# Substitutions in a nanobody designed against a DUF4148 domain-containing protein

## The starting design

The starting design was a 113-residue nanobody (VHH) modelled against a bacterial DUF4148 domain-containing protein. All structures and outcomes here were computed rather than measured, and real binding may differ.

Target sequence: MKSTTYSLTRKTLILAGLIAATLGAVTAEAGPGRYRFNQDNAPGWTLMAPAERSEFQTKMRSAKTYGDCKATQAEHHMAMEARAKEKGVTLLAPRNNACDQMKARGFIK

Starting nanobody: QVQLVESGGGLVQPGRSLRLSCAASGYTFSKSSTAWYRQAPGKQRELVASIFLSGSTSYADSVKGRFTISRDNGKNTVYLQMNSLKPEDTAVYYCNVGPRPYWGQGTQVTVSS

Modelled complex:
Amino acid sequence: MKSTTYSLTRKTLILAGLIAATLGAVTAEAGPGRYRFNQDNAPGWTLMAPAERSEFQTKMRSAKTYGDCKATQAEHHMAMEARAKEKGVTLLAPRNNACDQMKARGFIK
Amino acid sequence: QVQLVESGGGLVQPGRSLRLSCAASGYTFSKSSTAWYRQAPGKQRELVASIFLSGSTSYADSVKGRFTISRDNGKNTVYLQMNSLKPEDTAVYYCNVGPRPYWGQGTQVTVSS
Repeated sequence: MKSTTYSLTRKTLILAGLIAATLGAVTAEAGPGRYRFNQDNAPGWTLMAPAERSEFQTKMRSAKTYGDCKATQAEHHMAMEARAKEKGVTLLAPRNNACDQMKARGFIK
Repeated sequence: QVQLVESGGGLVQPGRSLRLSCAASGYTFSKSSTAWYRQAPGKQRELVASIFLSGSTSYADSVKGRFTISRDNGKNTVYLQMNSLKPEDTAVYYCNVGPRPYWGQGTQVTVSS
């Protein structure tokens, strides 16, 4: 039961993670802004029209640093709070923070 | 309450330059990210250039090296310097502040021989 996982985890730990970085997959992965936005990571996703979602995604993907990402996210969150108030609905917090995930996955610094 | 006025568009030949301006009243550019967008007939509006609160900038790939966004906090004005204009740059250009949904009338840029 446990013995099979031992050899896989040790070998894949060293080889798999670094190979992707050396193949230029990072540059192909950086195929710009491929972090995917949805209702679980974007405040007010369901309050946005399709064109607004596209503009939001482009703006978030254009941030180069975590600080710029967080500032953009905060601006968006404020706008969605105002829209939710206008519509008489409660704005639910997303399950995931897109800026945290983008940083953890290497899309931003 | 917030008013944005774009200006500086016109008809120009390919290879020429234009400088667009966005003047604001009712808010301060230095306290918000700002951006220029454009919309060509029959196409979706696209982000052209952004200037973040930090002062860093970002550009669409189609305009990198040709367009420059800048901010003059003393005049409360944002600019888009557009060099080496091409026919595909023909569009109505809009400025925008943060994620606000308000869009002015824009300024028409036409690049044609």

Residues are numbered sequentially along each chain, not by an antibody scheme.

The nanobody lay against a largely helical surface. In its framework, Y37 rested on target E55, R45 formed a salt bridge with that glutamate, and L47 met target T58. In CDR1, S33 hydrogen-bonded to target E75. In CDR2, F52 covered target S62, A63 and D68, while S54 and S56 hydrogen-bonded to D68, and S58 to the backbone of S62. In CDR3, the backbone of G98 bonded to target K59, and P99 lay against target E75, H76 and A79.

Each step altered the parent sequence, meaning the best design up to that point, and was compared with it.

## Step 1: F52Y

F52Y was a probable impairment, and a large one. The phenylalanine had covered target S62, A63 and D68, but the tyrosine variant could not be placed reliably on the target. Tyrosine adds only a hydroxyl, which may have lacked room or a partner in this setting. The parent sequence was kept.

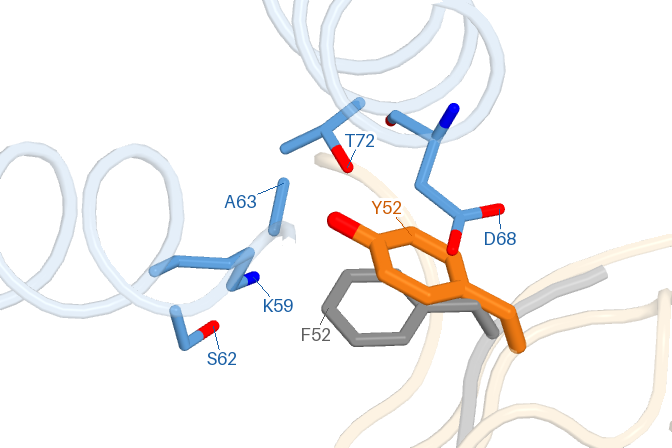
F52Y laid onto the parent's pose near target K59, S62, A63 and D68, with the old side chain gray, the new one orange and target residues blue. Here and below, any dashes link polar atoms that lie close in one sampled model; the description keeps to bonds found in a majority of the models.

## Step 2: P99L

For P99L, the predicted result was a gain in binding. Leucine kept proline's contacts with target E75 and H76, gave up A79 and reached K59 and T72. Binder L47 also met target K59, and binder L53 met target A71. A longer nonpolar side chain probably covered more of the carbon-rich parts of these polar residues. P99L was carried forward.

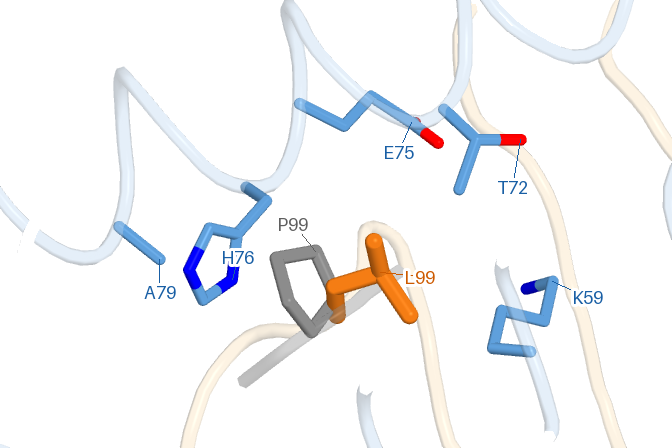
P99L among target K59, T72, E75, H76 and A79.

## Step 3: S32P

When S32P was introduced, predicted binding declined. Serine and proline alike only grazed target E75, so the local contacts explained little. Proline may have constrained CDR1 next to the hydrogen-bonding S33. Further away, binder L99 traded target E75 for F56. The substitution was dropped.

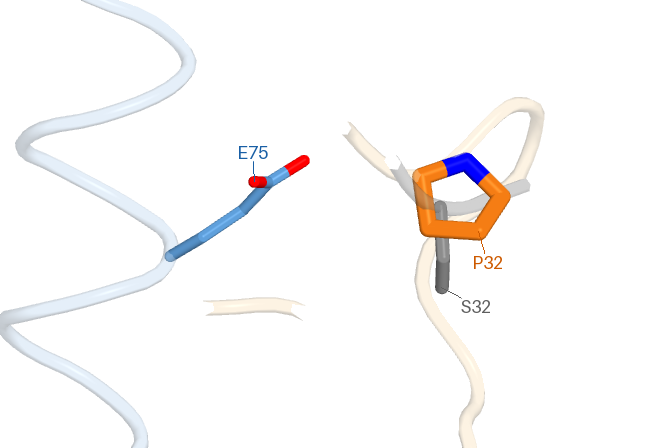
S32P beside target E75.

## Step 4: A35Q+L53Y

With A35Q+L53Y, the complex was expected to be much weaker. In CDR1, A35 had made no lasting target contact, while in CDR2, L53 had rested on target A71 and E75. The variant had no dependable placement. Either larger side chain could have caused crowding, and neither was kept.

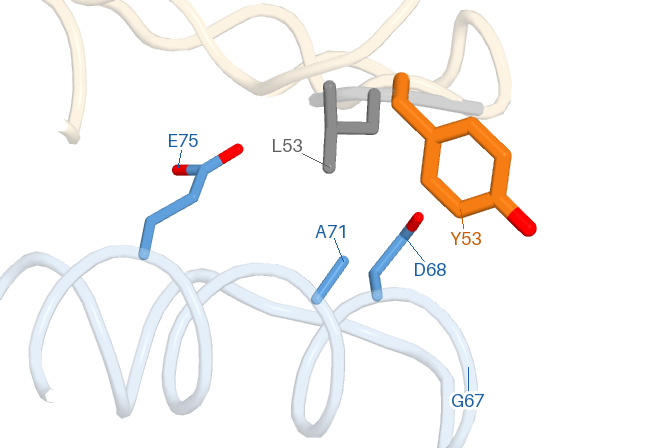
L53Y near target G67, D68, A71 and E75.

## Step 5: F52T

The binder carrying F52T was predicted to underperform the parent sequence by a wide margin, and was discarded. Phenylalanine had spanned target K59, S62, A63 and D68, whereas with threonine the binding arrangement was unresolved. A short, branched side chain presumably could not replace the ring's broad surface.

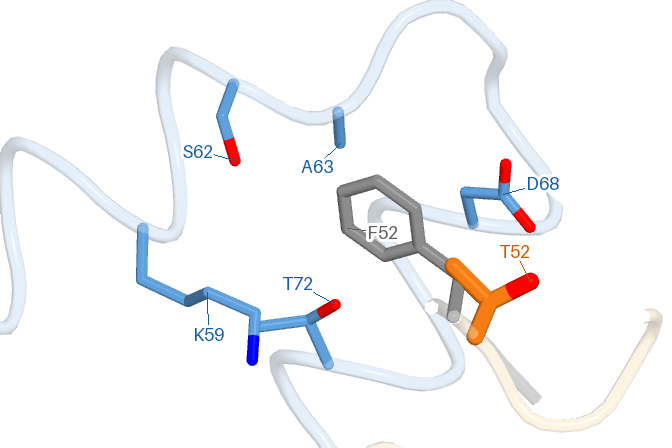
F52T laid onto the parent's pose near target K59, S62, A63 and D68.

## Step 6: L53E

L53E was a probable impairment. Leucine had lain against target A71 and E75, and glutamate instead brought a negative charge close to E75. Repulsion was the likely cost, and binder L99 also lost its contacts with target E75 and H76. Leucine was retained.

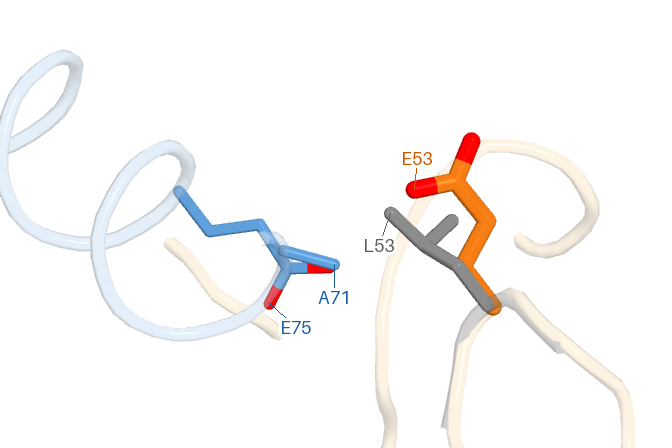
L53E beside target A71 and E75.

## Step 7: S58N+G98S

For S58N+G98S, the computed result was a loss relative to the parent sequence. Asparagine preserved the hydrogen bond to the backbone of target S62 and added packing against S62 and K64, while the new serine only brushed target K59 and E75. The binder shifted, and its Y37, L47 and L53 lost contact with target E55, K59 and A71, respectively. These losses may have outweighed the gains, but could not be assigned to either substitution. Both were dropped.

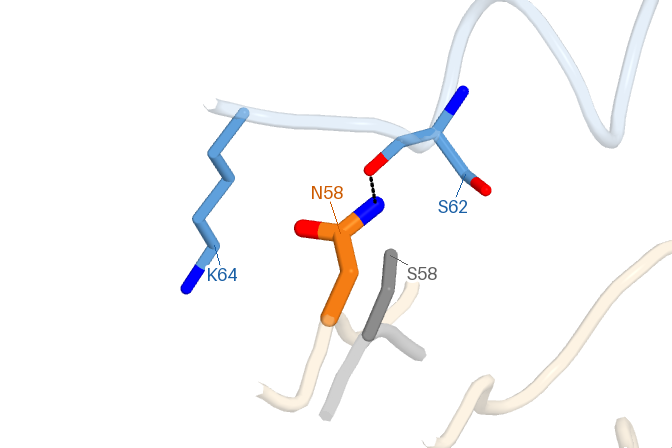
S58N beside target S62 and K64.

## Step 8: G98N

When G98N was introduced, modelled binding declined. Glycine had only skimmed target E75, whereas asparagine hydrogen-bonded to it and to the backbone of target T72. However, binder L47 and L99 both lost target K59, and binder L53 lost target A71. The new bonds apparently did not repay the disturbed packing, and glycine stayed.

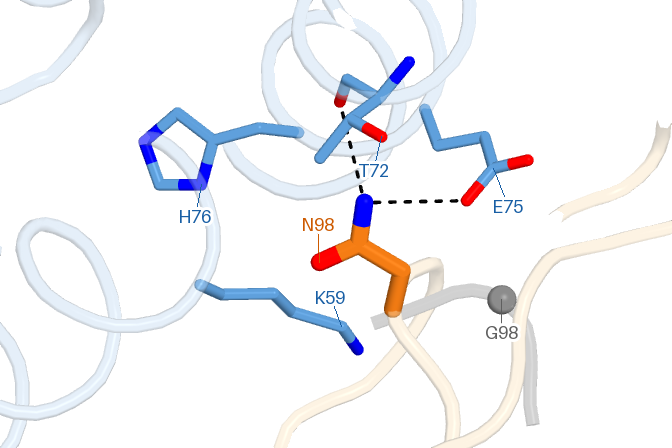
G98N among target K59, T72, E75 and H76.

## Step 9: S33D

With S33D, the predicted complex was much weaker. Serine had bonded to target E75 through both backbone and side chain, and the aspartate variant found no reliable position. Replacing a hydroxyl donor with a carboxylate probably turned a hydrogen bond into repulsion. Serine was kept.

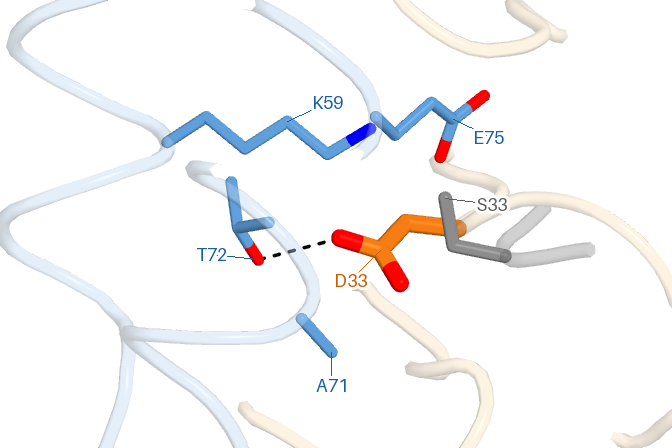
S33D near target K59, A71, T72 and E75.

## Step 10: S56K+P101Y

The binder carrying S56K+P101Y was expected to fall far short of the parent sequence. S56 had hydrogen-bonded to target D68, and P101, in CDR3, had only grazed target R83. Although lysine could in principle pair with D68, no credible complex emerged. Either the long lysine or a reshaped CDR3 might have been responsible, and neither substitution was retained.

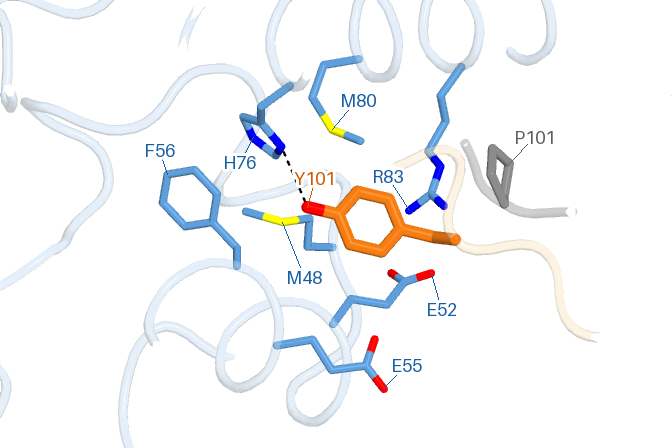
P101Y near target E55, F56, H76, M80 and R83.

## Step 11: L99F

L99F was a probable improvement. Phenylalanine kept leucine's contacts with target K59, T72, E75 and H76 and extended to target F56. The binder shifted, and its S33 gained a hydrogen bond to target K59. The progression from proline through leucine to phenylalanine suggested a site that rewarded nonpolar bulk. L99F was carried forward.

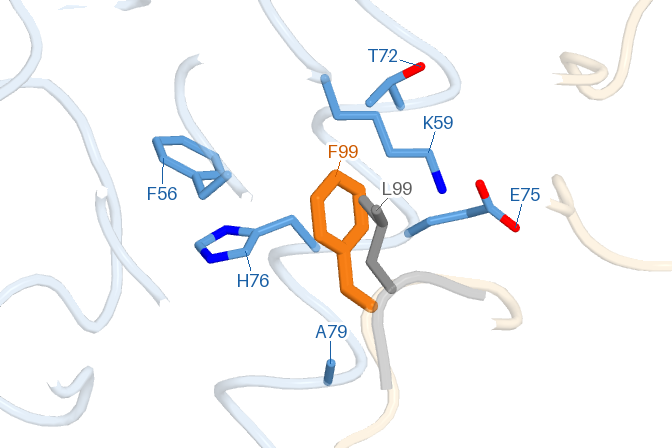
L99F, with the old binder laid onto the new pose, among target F56, K59, T72, E75 and H76.

## Step 12: F52Y

For F52Y, now in a parent sequence containing F99, the predicted result was a loss. This time the variant could be placed. Tyrosine still covered target S62, A63 and D68, and hydrogen-bonded to the backbone of target K59 and A63. The binder moved, however, and its S58 lost the bond to the backbone of target S62. The hydroxyl thus had partners, but accommodating it may have cost more than they returned. It was not kept.

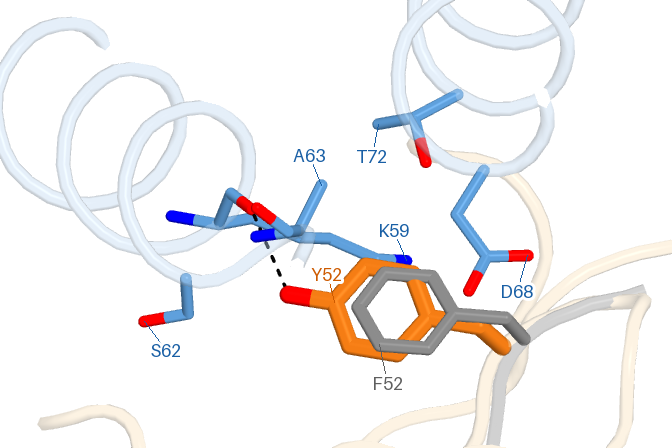
F52Y among target K59, S62, A63, D68 and T72.

## Step 13: G98Y+F99P

When G98Y+F99P was introduced, predicted binding declined sharply, and the binder's position became uncertain. The pair removed the ring lying against target F56, K59, T72, E75 and H76, and put a large side chain where glycine had sat close to target K59, E75 and A79. Earlier steps made both plausible liabilities, and both were discarded.

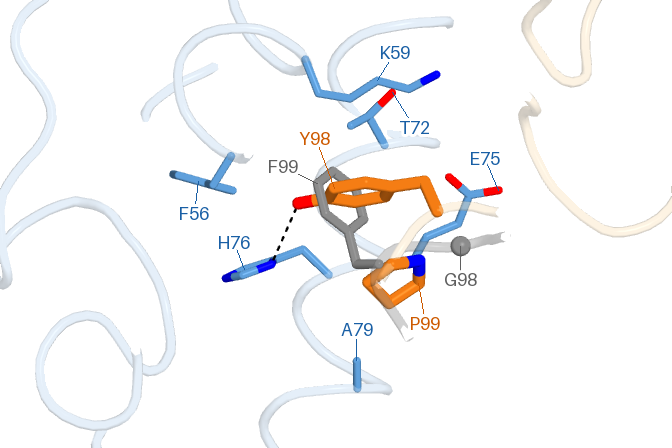
G98Y+F99P near target F56, K59, T72, E75, H76 and A79.

## Step 14: S56N

With S56N, the modelled complex was tighter. Asparagine hydrogen-bonded to target D68 just as serine had, so the contacts alone did not explain the gain. The longer amide may have met the carboxylate at a better distance or angle. S56N entered the parent sequence.

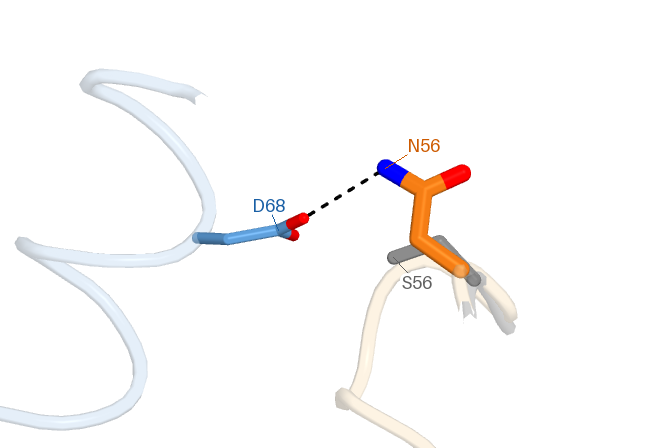
S56N beside target D68.

## Step 15: S50K

The binder carrying S50K was predicted to underperform the parent sequence. This CDR2 serine had only brushed target S62, and lysine reached out to hydrogen-bond with target T72. Meanwhile, binder S33, Y37 and L53 lost their contacts with target K59, E55 and A71, respectively. A long, positive side chain near target K59 may have unsettled the surrounding interface. It was dropped.

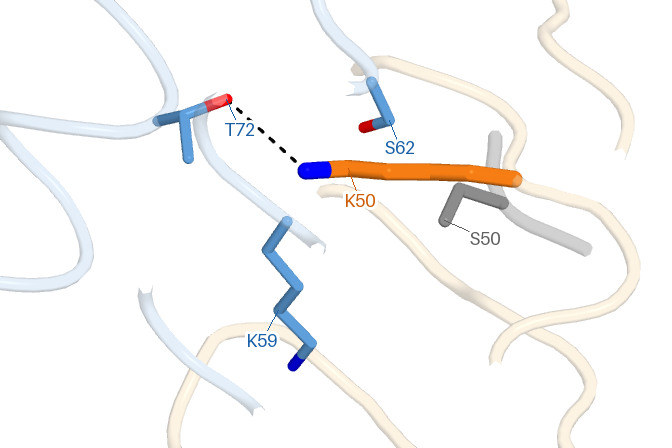
S50K near target K59, S62 and T72.

## Step 16: L53N+S58E

L53N+S58E was a probable impairment. Asparagine exchanged leucine's packing against target A71 and E75 for a hydrogen bond to E75. Glutamate lay against target S62 and K64 but lacked serine's bond to the S62 backbone, and binder L47 lost target K59. Either exchange could have been costly, and neither was kept.

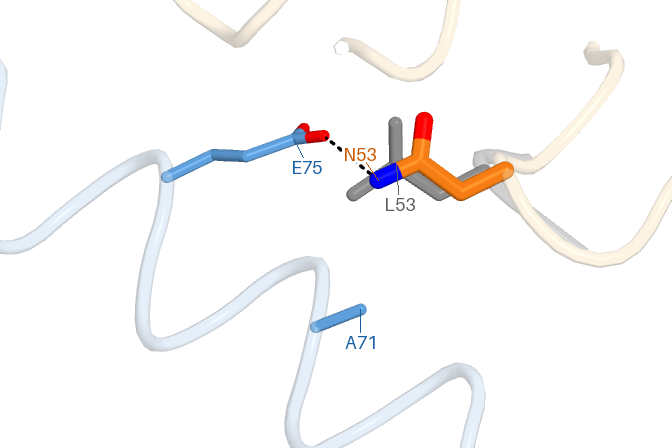
L53N beside target A71 and E75.

## Step 17: S50T+F52Y

For S50T+F52Y, the predicted result was a gain, and both substitutions were kept. Threonine lightly touched target K59, where serine had brushed S62. Tyrosine preserved the ring's contacts and again bonded to the backbone of target K59 and A63. Binder Y37 gained a hydrogen bond to K59 as binder S33 lost one, and binder L53 lost contact with target E75.

Tyrosine had fared worse on its own in steps 1 and 12, so its value appeared to depend on its neighbours. T50 may have helped seat it, but N56 had also arrived since those steps, and S50T was never examined alone.

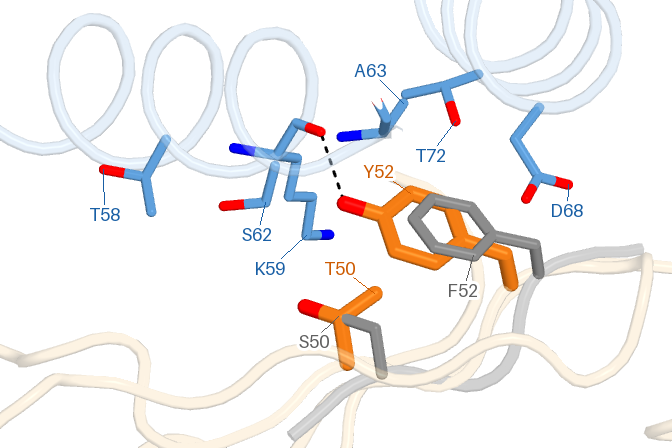
S50T+F52Y among target T58, K59, S62, A63, D68 and T72.

## The resulting design

The best design overall was that of step 17, which differed from the start by S50T+F52Y+S56N+P99F. It was predicted to bind far better than the starting nanobody, and its interface was modelled with confidence.

Final nanobody: QVQLVESGGGLVQPGRSLRLSCAASGYTFSKSSTAWYRQAPGKQRELVATIYLSGNTSYADSVKGRFTISRDNGKNTVYLQMNSLKPEDTAVYYCNVGFRPYWGQGTQVTVSS

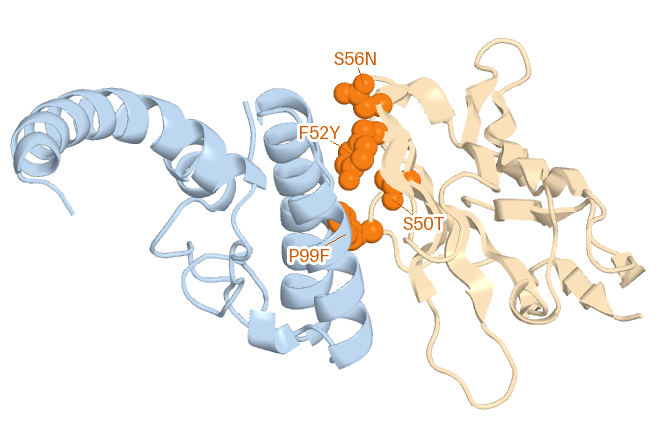
The whole final complex, with the target pale blue, the binder pale orange and the side chains that differ from the start as orange spheres.

## What the target wants from a binder

The predictions favored aromatic rings at two binder positions. At 99, phenylalanine best covered the patch formed by target F56, K59, T72, E75 and H76. At 52, a ring lay over target S62, A63 and D68, with tyrosine preferred to phenylalanine only in the design that also carried T50 and N56.

Around these rings, the target's acidic residues were served by neutral hydrogen-bond donors: binder S33 for target E75, and binder S54 and N56 for target D68. Framework Y37 and L47 lay against target E55, T58 and K59, although neither was varied. The predictions also favored keeping the binder's glycine at 98, whose backbone bonded to target K59, its leucine at 53 and a small side chain at 50.

They disfavored acidic side chains at binder positions 33 and 53, near target E75, as well as proline at 32, lysine at 50 and removal of the ring at 52. A new hydrogen bond was not enough in itself: with N98 and K50, it came with lost packing elsewhere and weaker predicted binding.